Biochemist: What surface of the target does this nanobody cover?

Structural biologist: It covers strands and adjoining loops, mixing acidic, aromatic and aliphatic side chains, on a Bacteroidota protein annotated as the ATP-dependent exoDNAse (exonuclease V) alpha subunit, possibly one domain of it. All structures and binding effects here are computed predictions, not experimental findings.

Biochemist: I'll number each chain sequentially, without an antibody scheme.

Target: MKRTFRIVCLLLFCCGFVSKDTYRHIRNNSFSRGEVLEFRIHYGFINAAEGVVEVHQNLFKINDRPCYRVNVNGKTIGAFDLVLRIRDTWRSYIDTAAMVPHRFSMDIQEGKYRKEETVFFNHEARTIRSEEVNKETKEFELKRNVQDLVSGYFYLRTVDFNQVRIGDIVQVDAFFDDDFYDFKVRYRGKGEVETKWGKIRCILLNPVMPANKLFKGENSIRVWVSDDENKIPIKVEADMFVGAVELDLKKHKNLRHPLKFY

Starting nanobody: EVQLVESGGGLVQPGGSLRLSCAASGFTIGSRYMSWVRQAPGKGLEWIGRITDNGVTNYNPSLKSLVTISRDNSKNTLYLQMNSLRAEDTATYYCAREPSSILVSLLGLWIWGQGTTVTVSS

Modelled complex:
């Protein structure tokens, strides 16, 4: 009786532990199905590229879990498109409850360059399988709650920056290009951004860049995000070697919360 | 640990040629976009060019006639060949690893070497 009870308790403990730790729960008050954001990328007065971020109207079941499907499309336009044609697509299937990816894909078309890759996240088995067209399949150990580049942004939208102190770091563990990154953003406080619709209240985020001799600190990339539950990018400025690059919100559709301009 | 170590810099006479090397460790160089960037004394960064994982090259148009980027995957090493060097080519030369998309590279996520100094002088 004592030996049988100990064996049963041990088995129940092991099963409960594995099952209990697989998925977190994160409340999404930020975005909903059908959201569309359109961005313009420019150097001064020259429009160089466009980006479109779309949350599909439907949910998709991946690994027996309901997921948002998010597409990100980037393309060069105008004179830049004649010099180097870029047509990049990223897709993520994001668990609606855990805010972690189940599947990520990219289709990169940059001049003559082509790359097609699919990444399968198995949170129960704690494995990542990376499949690139015409290359060997690779496998990695899944770090708990790891993001892809798309899901990492959508996860950051669920962070309540009113609970983050000015100067504090929010970290996102990410998997991209068959590697793991500690993606960090520093919260800089609140401000306003002038847009074609008027002024909008924003929060300022700085991606934390590794220190090196070529950049003078973290203010090389400035991200203004709407100061509301949407937390969408309004403006991004990056100080690049060829000059400052700006990304501006051009269009928005089906936001969960109305934007407030004044 | 990902590391990039440049070498082959030094003093060279005007009109001369030089090949810089960048030894990579902690990743396979042929699996990534790799770039060369230079910085002349007191100047900003100047992008030279890149080679992609499948061998596609892109160059800064102002430098295209002067430089060639290549690699040797068996040695995990990136190269920059420079010809017809002039005084204005005096700079610190850096190799860097880029993300897999040019659009993502515009937002950062580069890994940099320490640099090697080239001086073009009589």

What does the nanobody mutation S100K do?

Structural biologist: Ser100, in CDR3, hydrogen-bonds to target Asp177 through its side chain and backbone. The score is about level, so the start remains the working design. Lysine keeps the backbone bond and forms a salt bridge with target Glu132, perhaps offset by repulsion from target Lys115.

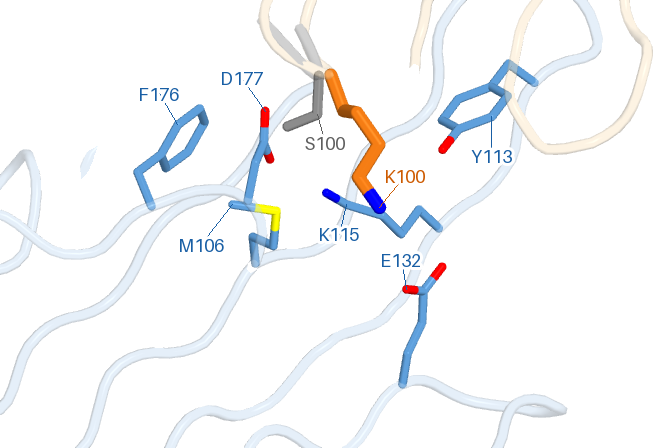
S100K near target Lys115, Glu132 and Asp177, with the old side chain gray, the new one orange and target residues blue. Throughout, dashed lines are the polar contacts of just the one model drawn; the text follows the consensus of the predictions, so the two can differ.

Biochemist: And S101L, next door?

Structural biologist: Ser101 hydrogen-bonds to target Asp88 and Glu110. The modelled interaction gets weaker. Leucine meets target Trp90, Ile108 and Phe176, which apparently cannot repay losing those bonds and the backbone bond from binder Ser100.

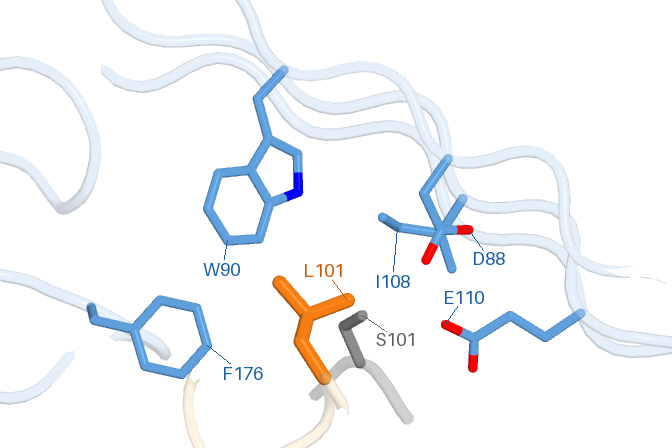
S101L among target Asp88, Trp90 and Glu110.

Biochemist: What about D53Q/S100I?

Structural biologist: Asp53, in CDR2, hydrogen-bonds to target Tyr113 and pairs with Lys135, while binder Ser100 holds target Asp177. This mutant is far inferior by the score. No reliable binding arrangement emerges, so contacts cannot explain why.

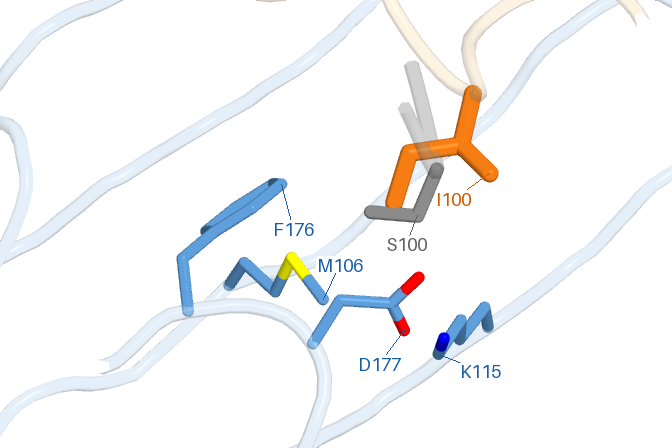
S100I near target Lys115, Phe176 and Asp177.

Biochemist: How does I102K fare?

Structural biologist: Ile102 lies against target Ile86 and Glu110, bonding to the latter through its backbone. The mutant underperforms in silico. Lysine keeps the Glu110 contacts but loses Ile86, suggesting that hydrophobic packing matters here.

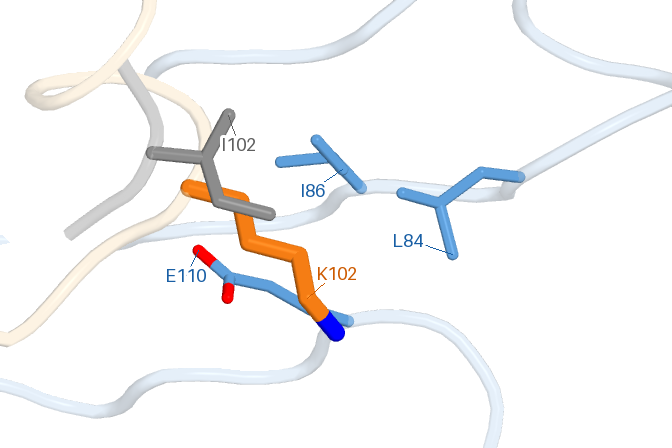
I102K beside target Ile86 and Glu110.

Biochemist: And S101R/L107Y?

Structural biologist: Ser101 bonds to the two target carboxylates, while Leu107, also in CDR3, grazes target Ile221. The pair is predicted to destabilize the complex. Arginine scarcely reaches target Glu110 and tyrosine finds no lasting partner, so serine's bonds seem to go unreplaced.

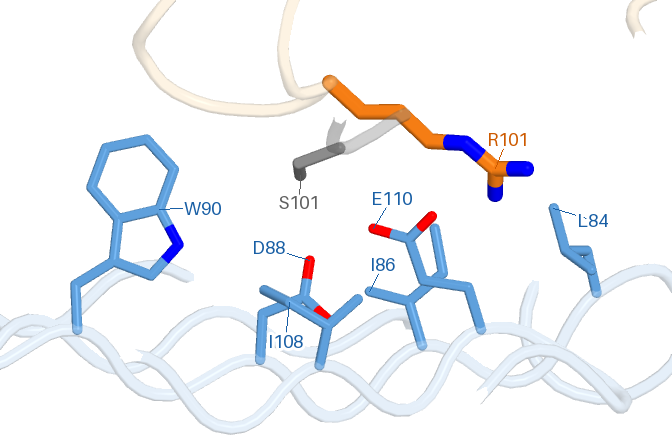
S101R near target Asp88, Trp90 and Glu110.

Biochemist: What happens with D53S/L109D?

Structural biologist: Asp53 engages target Tyr113 and Lys135; CDR3's Leu109 brushes target Met209. The modelled interaction weakens. Ser53 keeps the hydrogen bond but loses the salt bridge, and Asp109 touches target Pro210. Binder Ser101 also loses both its bonds, which may contribute.

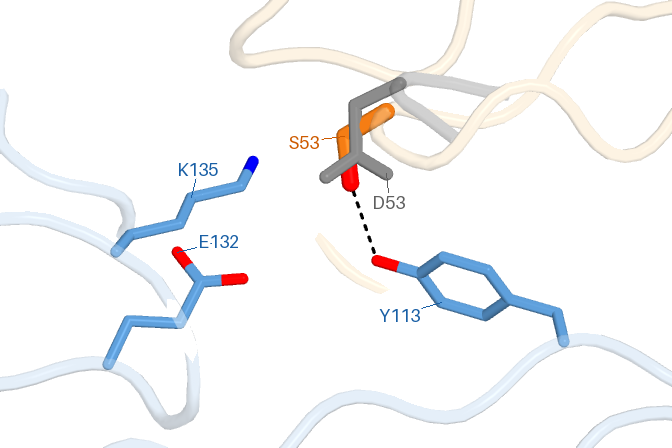
D53S near target Tyr113, Glu132 and Lys135.

Biochemist: What about S101K?

Structural biologist: It removes the hydroxyl linking target Asp88 and Glu110, and is inferior by the score. Lysine pairs with target Asp177 and contacts Trp90, Met106 and Ile108, but approaches the target's positive Lys115. As with leucine and arginine, a larger side chain seems unable to reproduce serine's bonding.

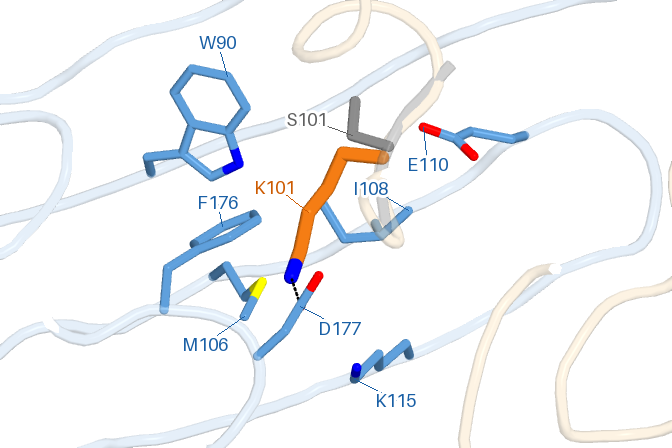
S101K among target Trp90, Lys115 and Asp177.

Biochemist: And L107F/G108F?

Structural biologist: Leu107 and Gly108 only skim target Ile221 and Met209, respectively. This mutant outperforms the start in silico and becomes the working design. Phe107 nestles among target Ile41, Val236, Ala238, Val245 and Leu247, and Phe108 meets target Leu149. Framework Leu45 adds a backbone bond to target Val242. Burying more hydrophobic surface probably helps, though neither ring can be credited alone.

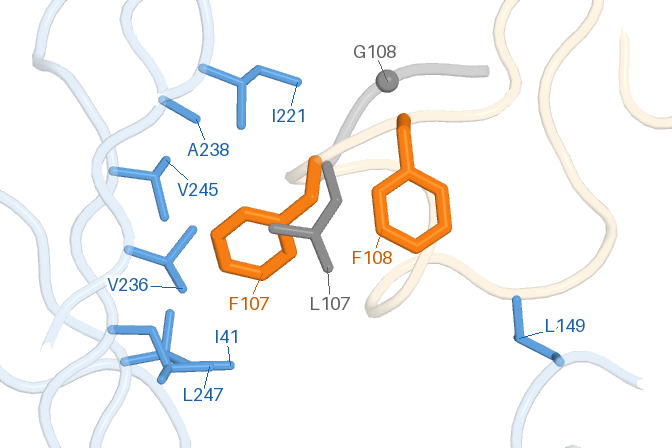
L107F/G108F among target Ile41, Leu149, Val236, Val245 and Leu247.

Biochemist: What does R32Y do on that background?

Structural biologist: Arg32, in CDR1, hydrogen-bonds to the backbone of target Asp177. The modelled interaction gets stronger, and the mutation is kept. Tyrosine preserves that bond and also rests against Asp177, a plausible source of the gain.

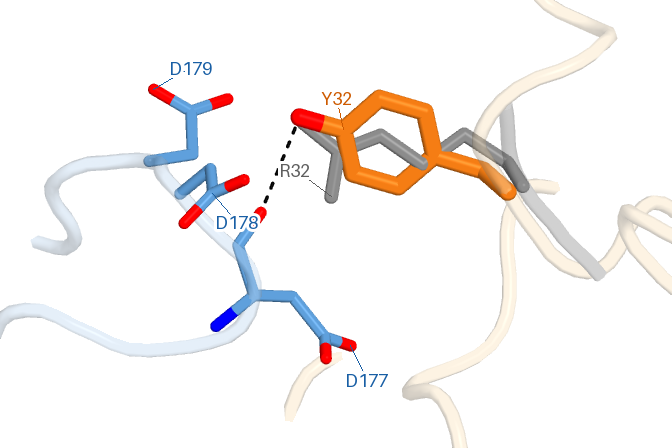
R32Y beside target Asp177, Asp178 and Asp179.

Biochemist: How about E98T/I102F?

Structural biologist: CDR3's Glu98 has no consistent target partner; Ile102 contacts target Ile86 and Glu110. Predicted binding is essentially unchanged, so neither is kept. Thr98 grazes target Asp177, and Phe102 retains the Ile86 contact and backbone bond. Target Glu110 gains a salt bridge with binder Arg50 but loses bonds from binder Tyr33 and Ser101, possibly an even trade.

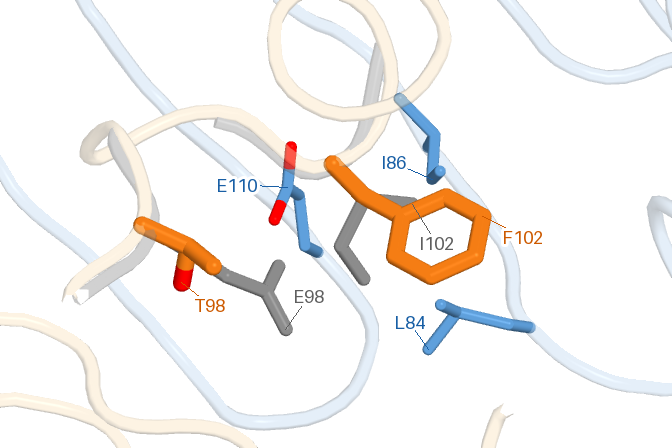
E98T/I102F with target Leu84, Ile86 and Glu110.

Biochemist: And Y33V/E98T?

Structural biologist: Tyr33, in CDR1, bonds to target Glu110 and leans on Tyr113, while binder Glu98 lacks a steady contact. The pair is predicted to stabilize the complex and joins the working design. Both new residues make only glancing contact, and binder Tyr32 lets go of target Asp177. However, the Arg50 bridge appears again, now with Ser101's bonds intact. Removing an acid near an acidic surface may help, but neither mutation is isolated.

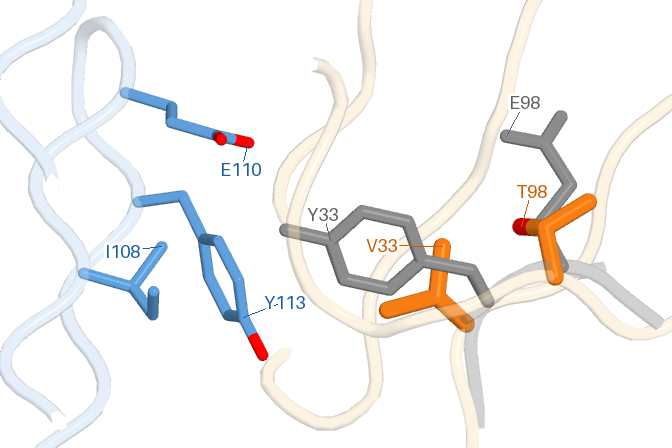
Y33V/E98T with target Ile108, Glu110 and Tyr113.

Biochemist: What does R97M do?

Structural biologist: Arg97, in CDR3, forms a salt bridge with target Asp179 and a hydrogen bond with Tyr181. The mutant underperforms the working design in silico. Methionine hardly reaches Tyr181, and losing both polar links probably outweighs a new bond from binder Tyr32 to target Asp179.

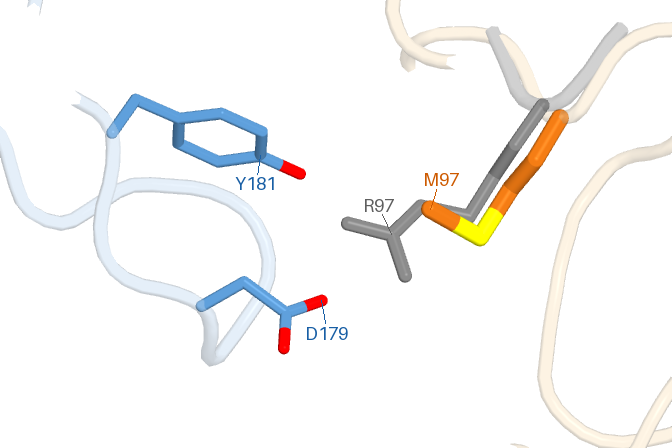
R97M beside target Asp179 and Tyr181.

Biochemist: And R97F/P99A?

Structural biologist: Arg97 holds those same partners, and Pro99 sits against target Phe176. The modelled interaction gets weaker. Both replacements make only marginal contact. As with methionine, binder Leu109 leaves target Tyr181, and a hydrophobic residue seems a poor substitute for arginine.

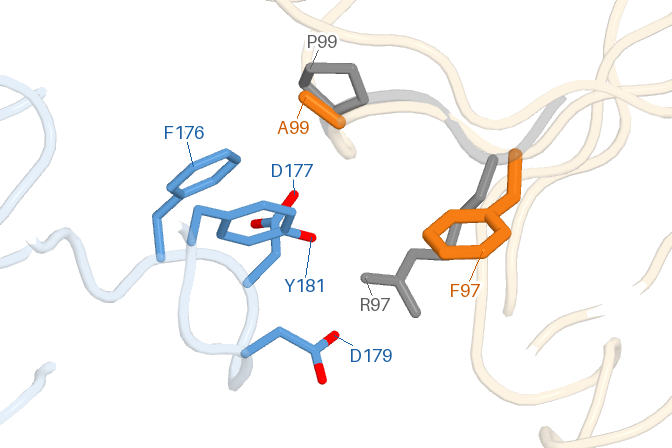
R97F/P99A near target Phe176, Asp179 and Tyr181.

Biochemist: What about T52K/F108Q?

Structural biologist: CDR2's Thr52 touches target Tyr113, and Phe108 now contacts target Leu149 and Phe183. The pair is inferior by the score. Lys52 still meets Tyr113, but Gln108 keeps only Phe183, and binder Arg50 loses its bridge. Either polarity in a hydrophobic patch or a disturbed CDR2 could be responsible.

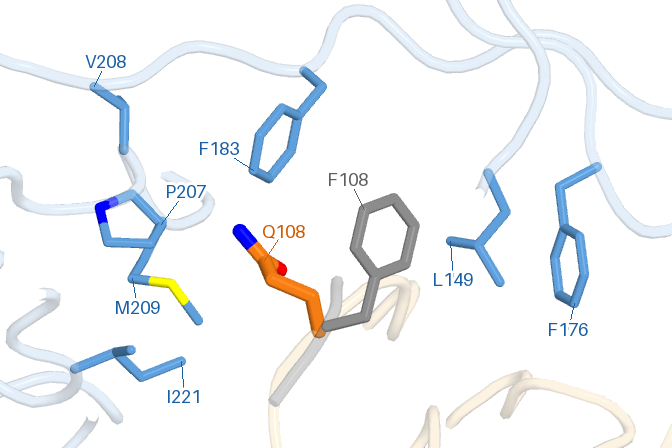
F108Q near target Leu149, Phe176 and Phe183.

Biochemist: How does N54E/L109T fare?

Structural biologist: CDR2's Asn54 rests on target Tyr113, and Leu109 on target Tyr181. It roughly ties in silico, leaving the working design unchanged. Glu54 keeps its tyrosine contact and pairs with target Lys135, but the nearby target Glu132 and looser packing by binder Thr109 may cancel any benefit.

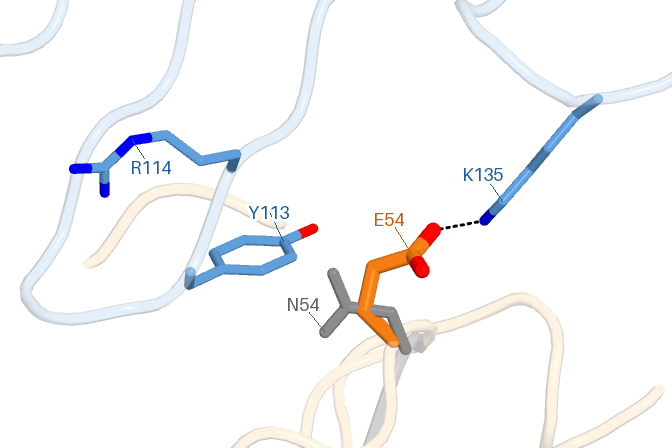
N54E near target Tyr113 and Lys135.

Biochemist: And N54S/P99G?

Structural biologist: Asn54 and Pro99 contact target Tyr113 and Phe176, respectively. The modelled interaction stays about the same, and neither mutation is kept. Both smaller residues hardly engage the target, but binder Val33 settles against target Tyr113 and binder Ser100 bonds to target Lys115, perhaps compensating.

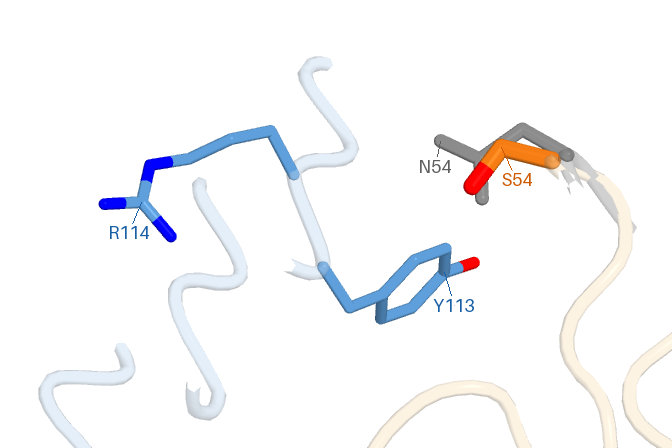
N54S beside target Tyr113 and Arg114.

Biochemist: Which design comes out best overall?

Structural biologist: The one carrying R32Y/Y33V/E98T/L107F/G108F. It is far superior to the start by the score, with a confidently predicted interface.

Final nanobody: EVQLVESGGGLVQPGGSLRLSCAASGFTIGSYVMSWVRQAPGKGLEWIGRITDNGVTNYNPSLKSLVTISRDNSKNTLYLQMNSLRAEDTATYYCARTPSSILVSLFFLWIWGQGTTVTVSS

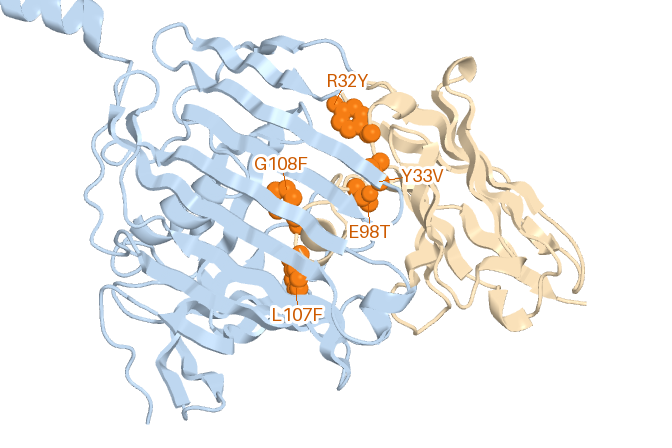
The final complex, with the target pale blue, the binder pale orange and side chains that differ from the start as orange spheres.

Biochemist: So what does this target want from a binder?

Structural biologist: The predictions favor a CDR3 that combines hydrophobic bulk with well-placed polar groups. Binder Phe107 and Phe108 cover the target's Ile41 and Leu149 region, while binder Ile102, Leu103 and Val104 cover its Ile86 and Trp90. The preferred polar anchors are a small Ser101 for target Asp88 and Glu110, and a positive Arg97 for target Asp179 and Tyr181.

Around that core, the models favor binder Tyr32 and the Val33/Thr98 pair, with salt bridges from binder Arg50 to target Glu110 and from binder Asp53 to target Lys135. Framework Leu45 and Trp112 add hydrophobic contact around target Leu214. Binder positions 54 and 100 tolerate some substitutions without gain. The predictions argue against large side chains at binder position 101, lysine at 102 and hydrophobic replacements at 97, and, less certainly because those mutations come paired, against removing Asp53 or making position 108 polar.